# Side-chain replacements in a nanobody designed against Mycoplasma NusB

The starting design is a 119-residue nanobody modelled against the transcription antitermination protein NusB from Mycoplasma.

Target sequence: MSQTKSRMNVINVIYIAELTGEELTKFNIREDYDLSENELKALDWIIEKNLLLKKLITKFTKDSWKWERIAPLERAMLIFGAFELSFRDKKIVINEIVILAKKYIYEESYKFINAILDKVADYYESKKQN

Starting nanobody: QVQLVESGGGLVQPGGSLRLSCAASGFTKNSYSMYWVRQAPGKGPEWLSHMTKGARPLKYTDSVKGRFTISRDNAKNTLYLQMNSLKPDDTAVYYCVAIRMGKIAEIYWGQGTQVTVSS

Here is the predicted structure of the unmutated complex.
């Protein structure tokens, strides 16, 4: 999978869904977006696990920080990051998502993304040992 | 320069109808989706429906399903929203929004047109 561009292609579709509130299951992804087969497969997996991924992410946000208060692009990066952490090395995933966050999101948002994805990675690691 | 201009808003009684238009300009040979979004007083934006570049409507939000119809004239770069059986809850500023895929999604907003539904 090409690397940063391919990650951002998938993140963009998730971003539009979070921005508009439209369920990814309702998107006509093949017709409306110019995505590779690997990118389409990633979206299929993300669609299947969408509620689980969101629940996992919100488990590690502060009690006063509701999902709706997280900006749509931050949500998209968190959702994609949580997906990729399920099968890819923690250091690679977090580094790549933080690079994208620094490039496209203002201010200190990359720190928030990094902190949440660290906890998601630790959660996945704890499940492997059980 | 990308520009989206809404028109057709106004005051209407409950049960009435309105047709909104959105004239788009400054888009050259690009693929983009167009949306209708409304914002009622004291509430966040509600994304009602959209039209893909293939000029097919996708899903409508439940609050307007069956009452509102989106359509698009690609030759005129104009998006329409036909609103029937209007309710007081439909009172809002209605925005036309275009999304174009670049390295990051590019989002363009119109200035909005007011729709007021009251007896």
């Amino acid at each position: 999978m090409s690397q940063t561009k391919s990650r951002m292609n998938v993140i963009n579709v998730i971003y539009i869904a979070e921005l508009t509130g439209e369920e990814l299951t309702k998107f006509n992804i093949r017709e409306d977006y110019d995505l590779s087969e690997n990118e389409l497969k990633a979206l299929d997996w993300i669609i299947e696990k969408n509620l689980l991924l969101k629940k996992l992410i919100t488990k590690f946000t502060k009690d006063s920080w509701k999902w709706e208060r997280i900006a749509p692009l931050e949500r998209a990066m968190l959702i994609f990051g949580a997906f990729e952490l399920s099968f890819r090395d923690k250091k690679i995933v977090i580094n790549e998502i933080v690079i994208l966050a620094k490039k496209y999101i203002y201010e200190e948002s990359y720190k928030f993304i990094n902190a949440i994805l660290d906890k998601v990675a630790d959660y996945y690691e704890s499940k492997k040992q059980n | 320069q990308v520009q989206l201009v809404e028109s057709g808003g106004g005051l209407v009684q409950p049960g009435g109808s309105l047709r909104l238009s959105c004239a788009a300009s400054g888009f050259t040979k690009n693929s983009y989706s167009m949306y209708w979004v409304r914002q009622a007083p004291g509430k966040g934006p509600e994304w009602l429906s959209h039209m893909t570049k293939g000029a097919r409507p996708l899903k409508y939000t439940d609050s307007v399903k069956g009452r509102f119809t989106i359509s698009r004239d690609n030759a005129k770069n104009t998006l329409y929203l036909q609103m029937n059986s209007l309710k007081p809850d439909d009172t809002a500023v209605y925005y036309c929004v275009a999304i174009r895929m670049g390295k990051i999604a590019e989002i363009y907003w119109g200035q909005g047109t007011q729709v007021t539904v009251s007896s």

Residues are numbered sequentially along each chain, not by an antibody convention. All structures and outcomes here come from computation, not laboratory measurement.

The binder's CDR3 lies along a target helix bearing Met8, Asn12, Tyr15 and Ile16. Binder Trp47 covers target Leu19 and Thr20, and binder Tyr35 also meets Thr20. CDR2 faces the target's acidic Glu22, Glu31 and Asp32. Each variant is made from, and compared with, the best design so far, called the reference.

## K59Q, I104S and I107M

As a result of K59Q, I104S and I107M, much predicted affinity is lost. In the reference, binder Lys59 rests on target Lys26, Ile104 on target Met8 and Tyr104, and Ile107 on target Tyr15 and Leu19. The variant cannot be placed reliably, and no single replacement can be blamed.

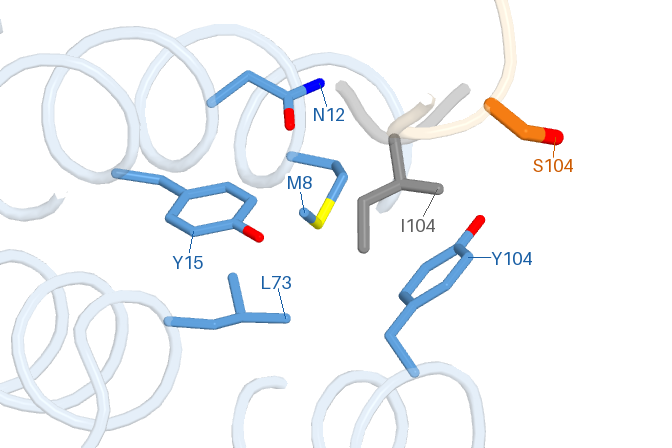
I104S is laid onto the earlier design's pose near target Met8 and Tyr104, with the old side chain gray, the new one orange and target residues blue. Throughout, dashed lines are the polar contacts of just the one model drawn; a bond that most other predictions lack is treated as absent in the text.

## P57T and K103Y

The P57T, K103Y variant should bind far more tightly, and it becomes the reference. Binder Thr57 hydrogen-bonds to target Asp32, where proline made no lasting contact. Binder Tyr103 keeps the backbone hydrogen bond to target Asn12 and adds packing against Lys5, Met8 and Tyr104. Both the new threonine hydroxyl and the broad aromatic ring may contribute.

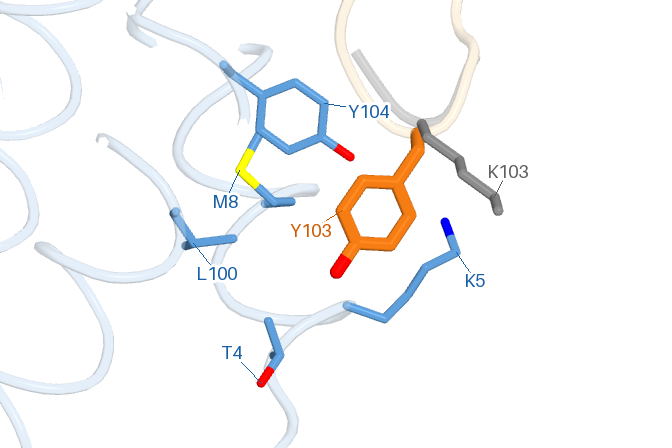
K103Y is shown with target Lys5, Met8 and Tyr104.

## K53I and Y103R

Together, K53I and Y103R greatly weaken predicted binding. They remove binder Lys53, which forms a salt bridge with target Asp34, and the ring that rests on target Lys5, Met8 and Tyr104. Either loss could matter, but no dependable model of the complex emerges.

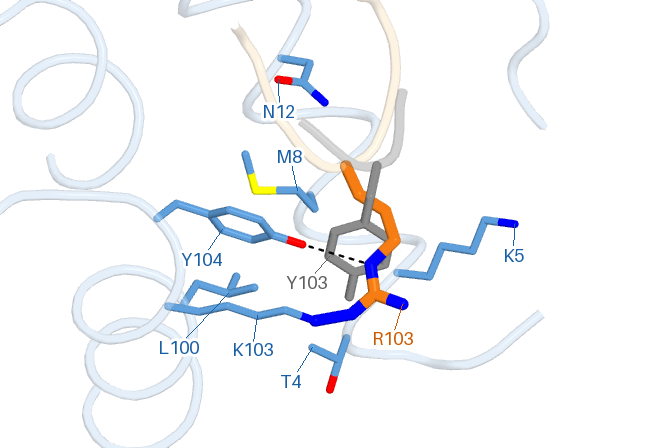
Y103R is shown with target Lys5, Met8, Lys103 and Tyr104.

## Y103V and A105S

Binding after Y103V and A105S is predicted to be much weaker, and the variant's placement is uncertain. Valine probably cannot span the surface that binder Tyr103 covers, while serine brings a hydroxyl to where binder Ala105 meets the hydrophobic target Tyr15 and Ile16.

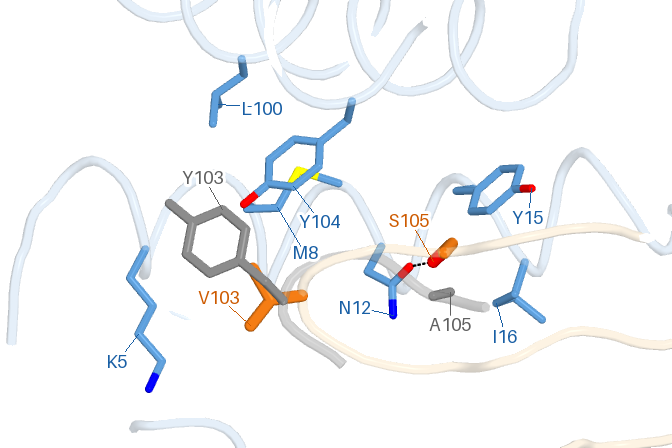
Y103V and A105S are shown with target Met8, Tyr15, Ile16 and Tyr104.

## T52S, K53R and M101L

In the prediction, T52S, K53R and M101L render the binder stickier toward the target, and all three are carried forward. Binder Arg53 retains the salt bridge to target Asp34 and adds hydrogen bonds to the backbone of Glu31 and Asp32, as suits a guanidinium group rich in donors. The hydrogen bond from binder position 52 moves from target Asp32 to Glu31. Binder Leu101 keeps target Tyr33 but loses Asn12 and Ile16. The richer CDR2 network plausibly explains the gain.

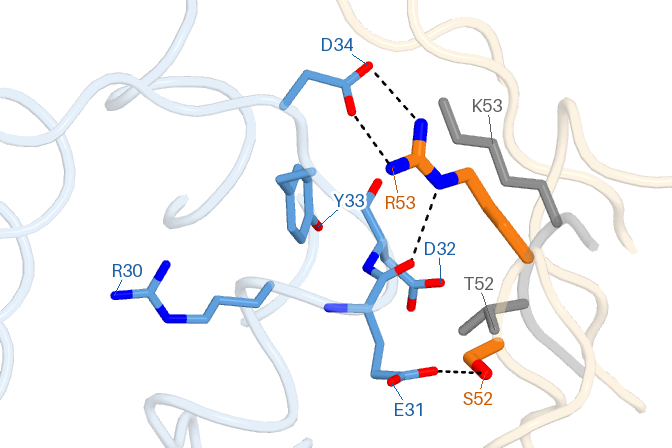
K53R and T52S are shown with target Glu31, Asp32 and Asp34.

## S33R and R53I

Introducing S33R and R53I lowers the binder's computed affinity. Binder Ser33 only grazes the target, whereas Arg33 forms salt bridges with target Glu22 and Asp32. However, Ile53 makes no lasting contact, and binder His50 and Ser52 lose hydrogen bonds. The new charge pairs apparently do not repay these losses.

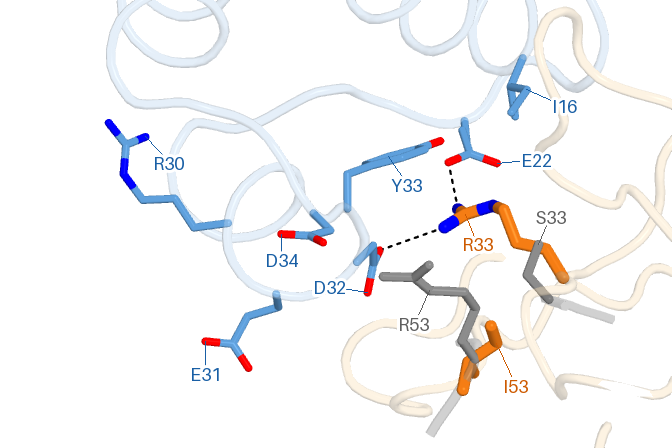
R53I and S33R are shown with target Glu22, Asp32 and Asp34.

## S33A and I104G

As a result of S33A and I104G, a large loss of affinity is expected. Binder Ser33 has little contact to give up, but Ile104 lies against target Met8, Leu73 and Tyr104, whereas glycine only brushes Met8 and Asn12. Binder Tyr103 also loses its backbone bond to target Asn12, suggesting that glycine both removes packing and loosens the loop.

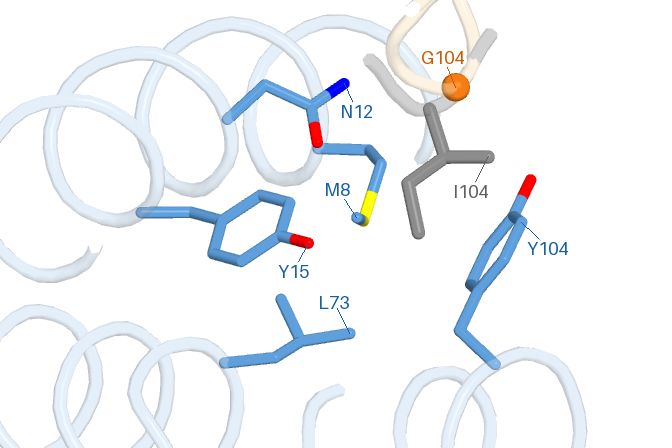
I104G is shown with target Met8, Leu73 and Tyr104.

## R53W and A105T

The R53W, A105T variant should bind far less tightly than the reference, and it yields no trustworthy binding geometry. Tryptophan cannot reproduce arginine's salt bridge to target Asp34, and polar, branched threonine may fit poorly against target Tyr15 and Ile16.

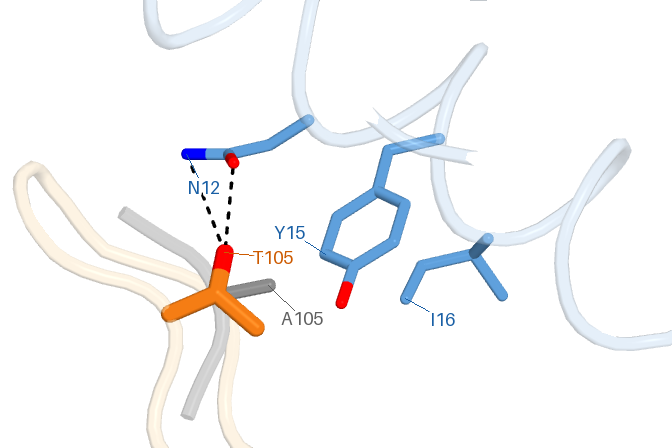
A105T is shown with target Asn12, Tyr15 and Ile16.

## R53Q, L101N and Y103F

Combining R53Q, L101N and Y103F sharply weakens modelled binding. Binder Phe103 keeps tyrosine's contacts and adds target Thr4 and Leu100, and binder Asn101 still meets target Tyr33. The likelier cause lies in CDR2, where Gln53 lets go of the acidic loop and binder His50 and Ser52 lose their hydrogen bonds to it.

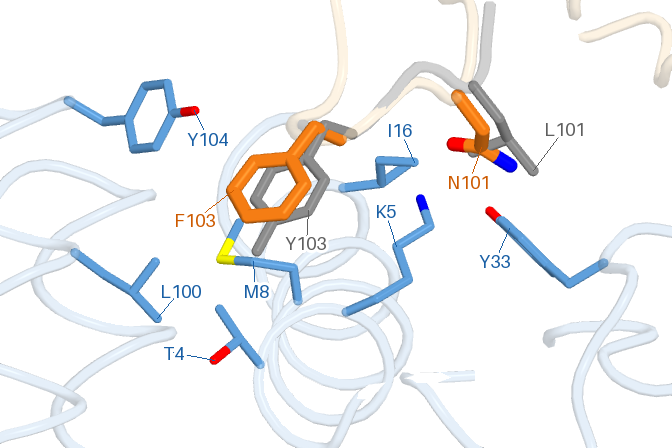
Y103F and L101N are shown with target Met8, Tyr33, Leu100 and Tyr104.

## S52D and L101G

Predicted binding after S52D and L101G is about the same, so the reference stands. Binder Asp52 trades a hydrogen bond for a like charge beside target Glu31, and Gly101 scarcely reaches target Tyr33. New backbone hydrogen bonds, from binder Gly102 to target Asn12 and binder Tyr103 to target Asn9, may offset these costs.

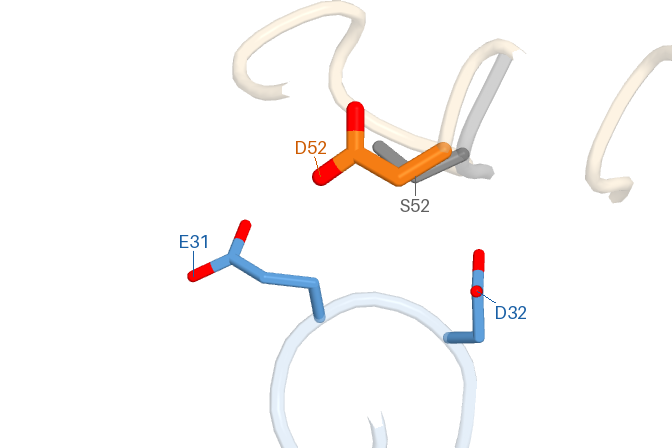
S52D is shown with target Glu31 and Asp32.

## L101R and I104L

L101R and I104L are predicted to render the binder less sticky. Binder Arg101 gains a salt bridge with target Asp32 and a hydrogen bond to Tyr33. Binder Leu104 keeps target Tyr104 but loses Met8 and Leu73, and binder Ile107 leaves target Ile16. Lost nonpolar packing may outweigh the polar gains.

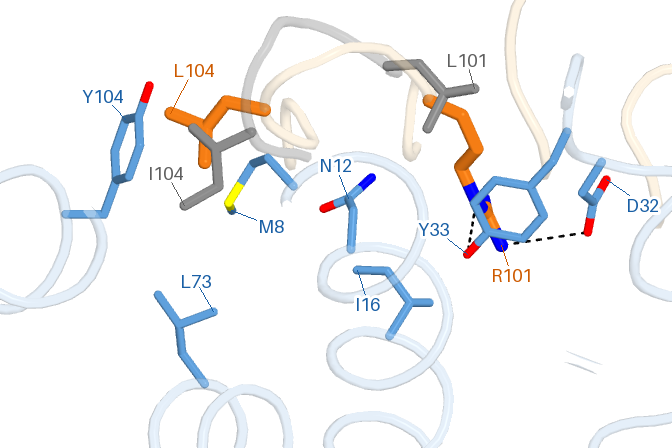
I104L and L101R are shown with target Met8, Asp32, Tyr33 and Tyr104.

## H50Y, I104L and A105L

Introducing H50Y, I104L and A105L keeps computed affinity roughly level, and the reference is retained. Binder Leu105 lies against target Asn12, Tyr15 and Ile16, without alanine's backbone bond to Asn12. Binder Leu104 makes no persistent contact, and Tyr50 keeps the hydrogen bond to target Asp32 but not to Glu22. Gains and losses seem to cancel.

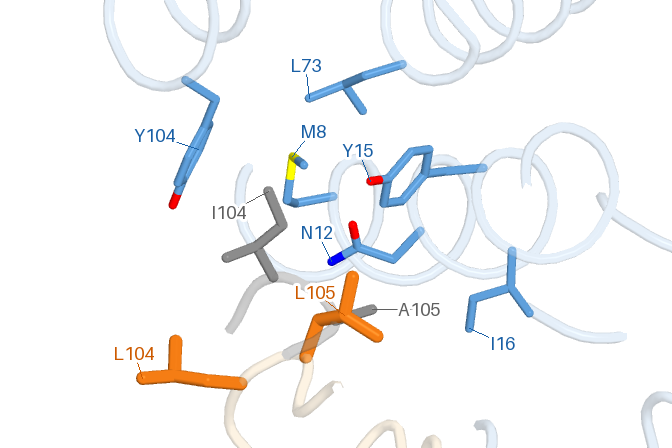
A105L and I104L are shown with target Met8, Asn12, Tyr15 and Ile16.

## R53S and Y103F

As a result of R53S and Y103F, predicted affinity is neither clearly gained nor lost, leaving the reference unchanged. Binder Ser53 gives up arginine's contacts, and His50 loses its hydrogen bonds. Compensation may come from binder Ser52 and Thr57, which now bond to target Asp32, and from Phe103, which again reaches target Thr4 and Leu100.

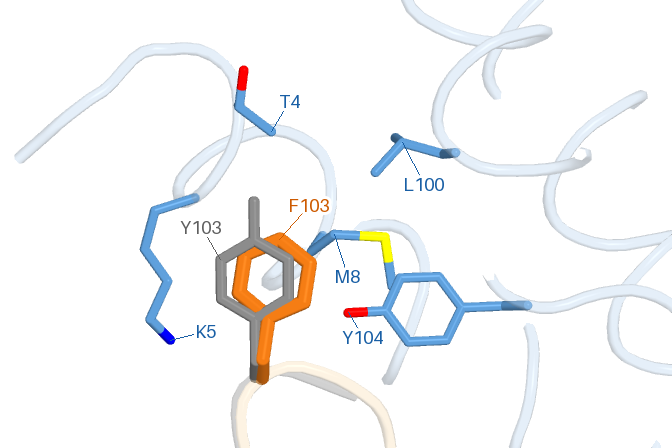
Y103F is shown with target Thr4, Lys5, Met8, Leu100 and Tyr104.

## S33A, Y35V and A105S

The S33A, Y35V, A105S variant should bind much less tightly than the reference. Valine may fall short of target Thr20, which binder Tyr35 touches, and serine again brings polarity toward target Tyr15 and Ile16. The modelled complex is too uncertain to confirm either idea.

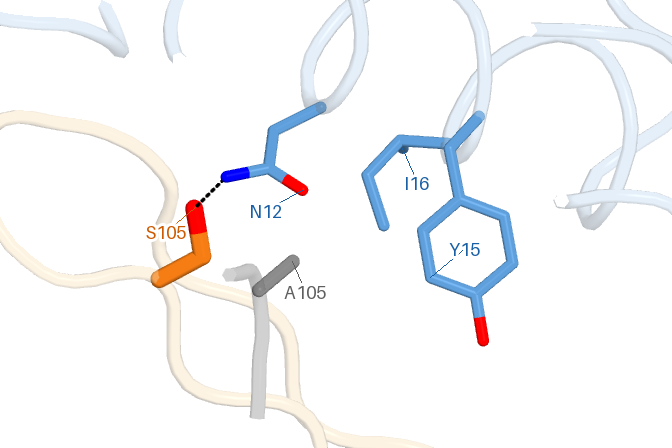
A105S is shown with target Asn12, Tyr15 and Ile16.

## I104S and A105L

Pairing I104S with A105L improves predicted binding, and both are kept. Binder Ser104 abandons isoleucine's contacts, while Leu105 rests on target Asn12, Tyr15 and Ile16. Binder Leu101 gains target Asn9 and Asn12, and binder Arg53 gains target Tyr33. The larger side chain at 105 may make packing at 104 dispensable, although neither replacement is tested alone.

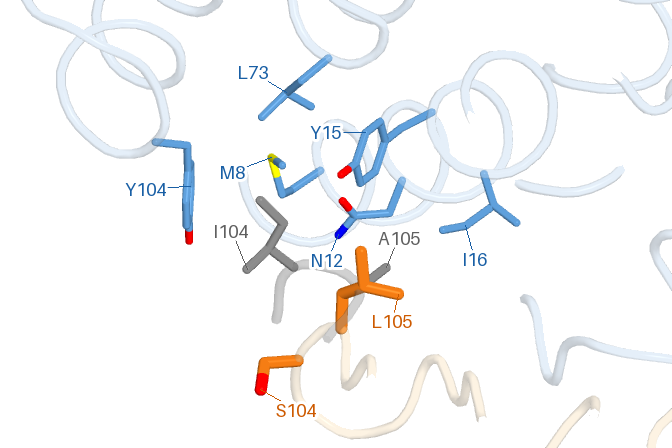
A105L and I104S are shown with target Met8, Asn12, Tyr15 and Ile16.

## The design with T52S, K53R, P57T, M101L, K103Y, I104S and A105L

This combination is the best overall. Its interface is modelled with confidence, and it is predicted to bind far more tightly than the starting design.

Final nanobody: QVQLVESGGGLVQPGGSLRLSCAASGFTKNSYSMYWVRQAPGKGPEWLSHMSRGARTLKYTDSVKGRFTISRDNAKNTLYLQMNSLKPDDTAVYYCVAIRLGYSLEIYWGQGTQVTVSS

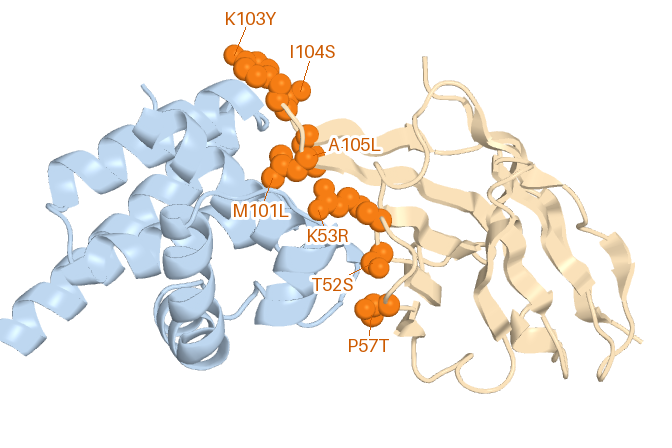
The final complex is shown with the target pale blue, the binder pale orange and side chains that differ from the start as orange spheres.

## What NusB wants from a binder

Because replacements always come in groups, preferences at single positions are inferences. Along the target helix, the predictions favor an aromatic ring at binder position 103 and a nonpolar side chain at 105. Binder Ile99 and Leu101 add packing, though 101 tolerates glycine in one combination, and binder Tyr35 and Trp47 hold the patch around target Thr20.

At the acidic loop from target Glu31 to Asp34, the predictions favor hydrogen-bond donors on the binder: His50, Ser52, Thr57 and Arg53, with Arg56 pairing with target Glu31. Serine at 53 is tolerated in a variant that gains contacts elsewhere.

The binder residues to avoid, on these predictions, are isoleucine, tryptophan or glutamine at 53, arginine or valine at 103, and serine or threonine at 105. Replacing binder Ile104 fares poorly unless Leu105 accompanies it, and extra salt bridges bring no net predicted gain when existing packing or hydrogen bonds are lost.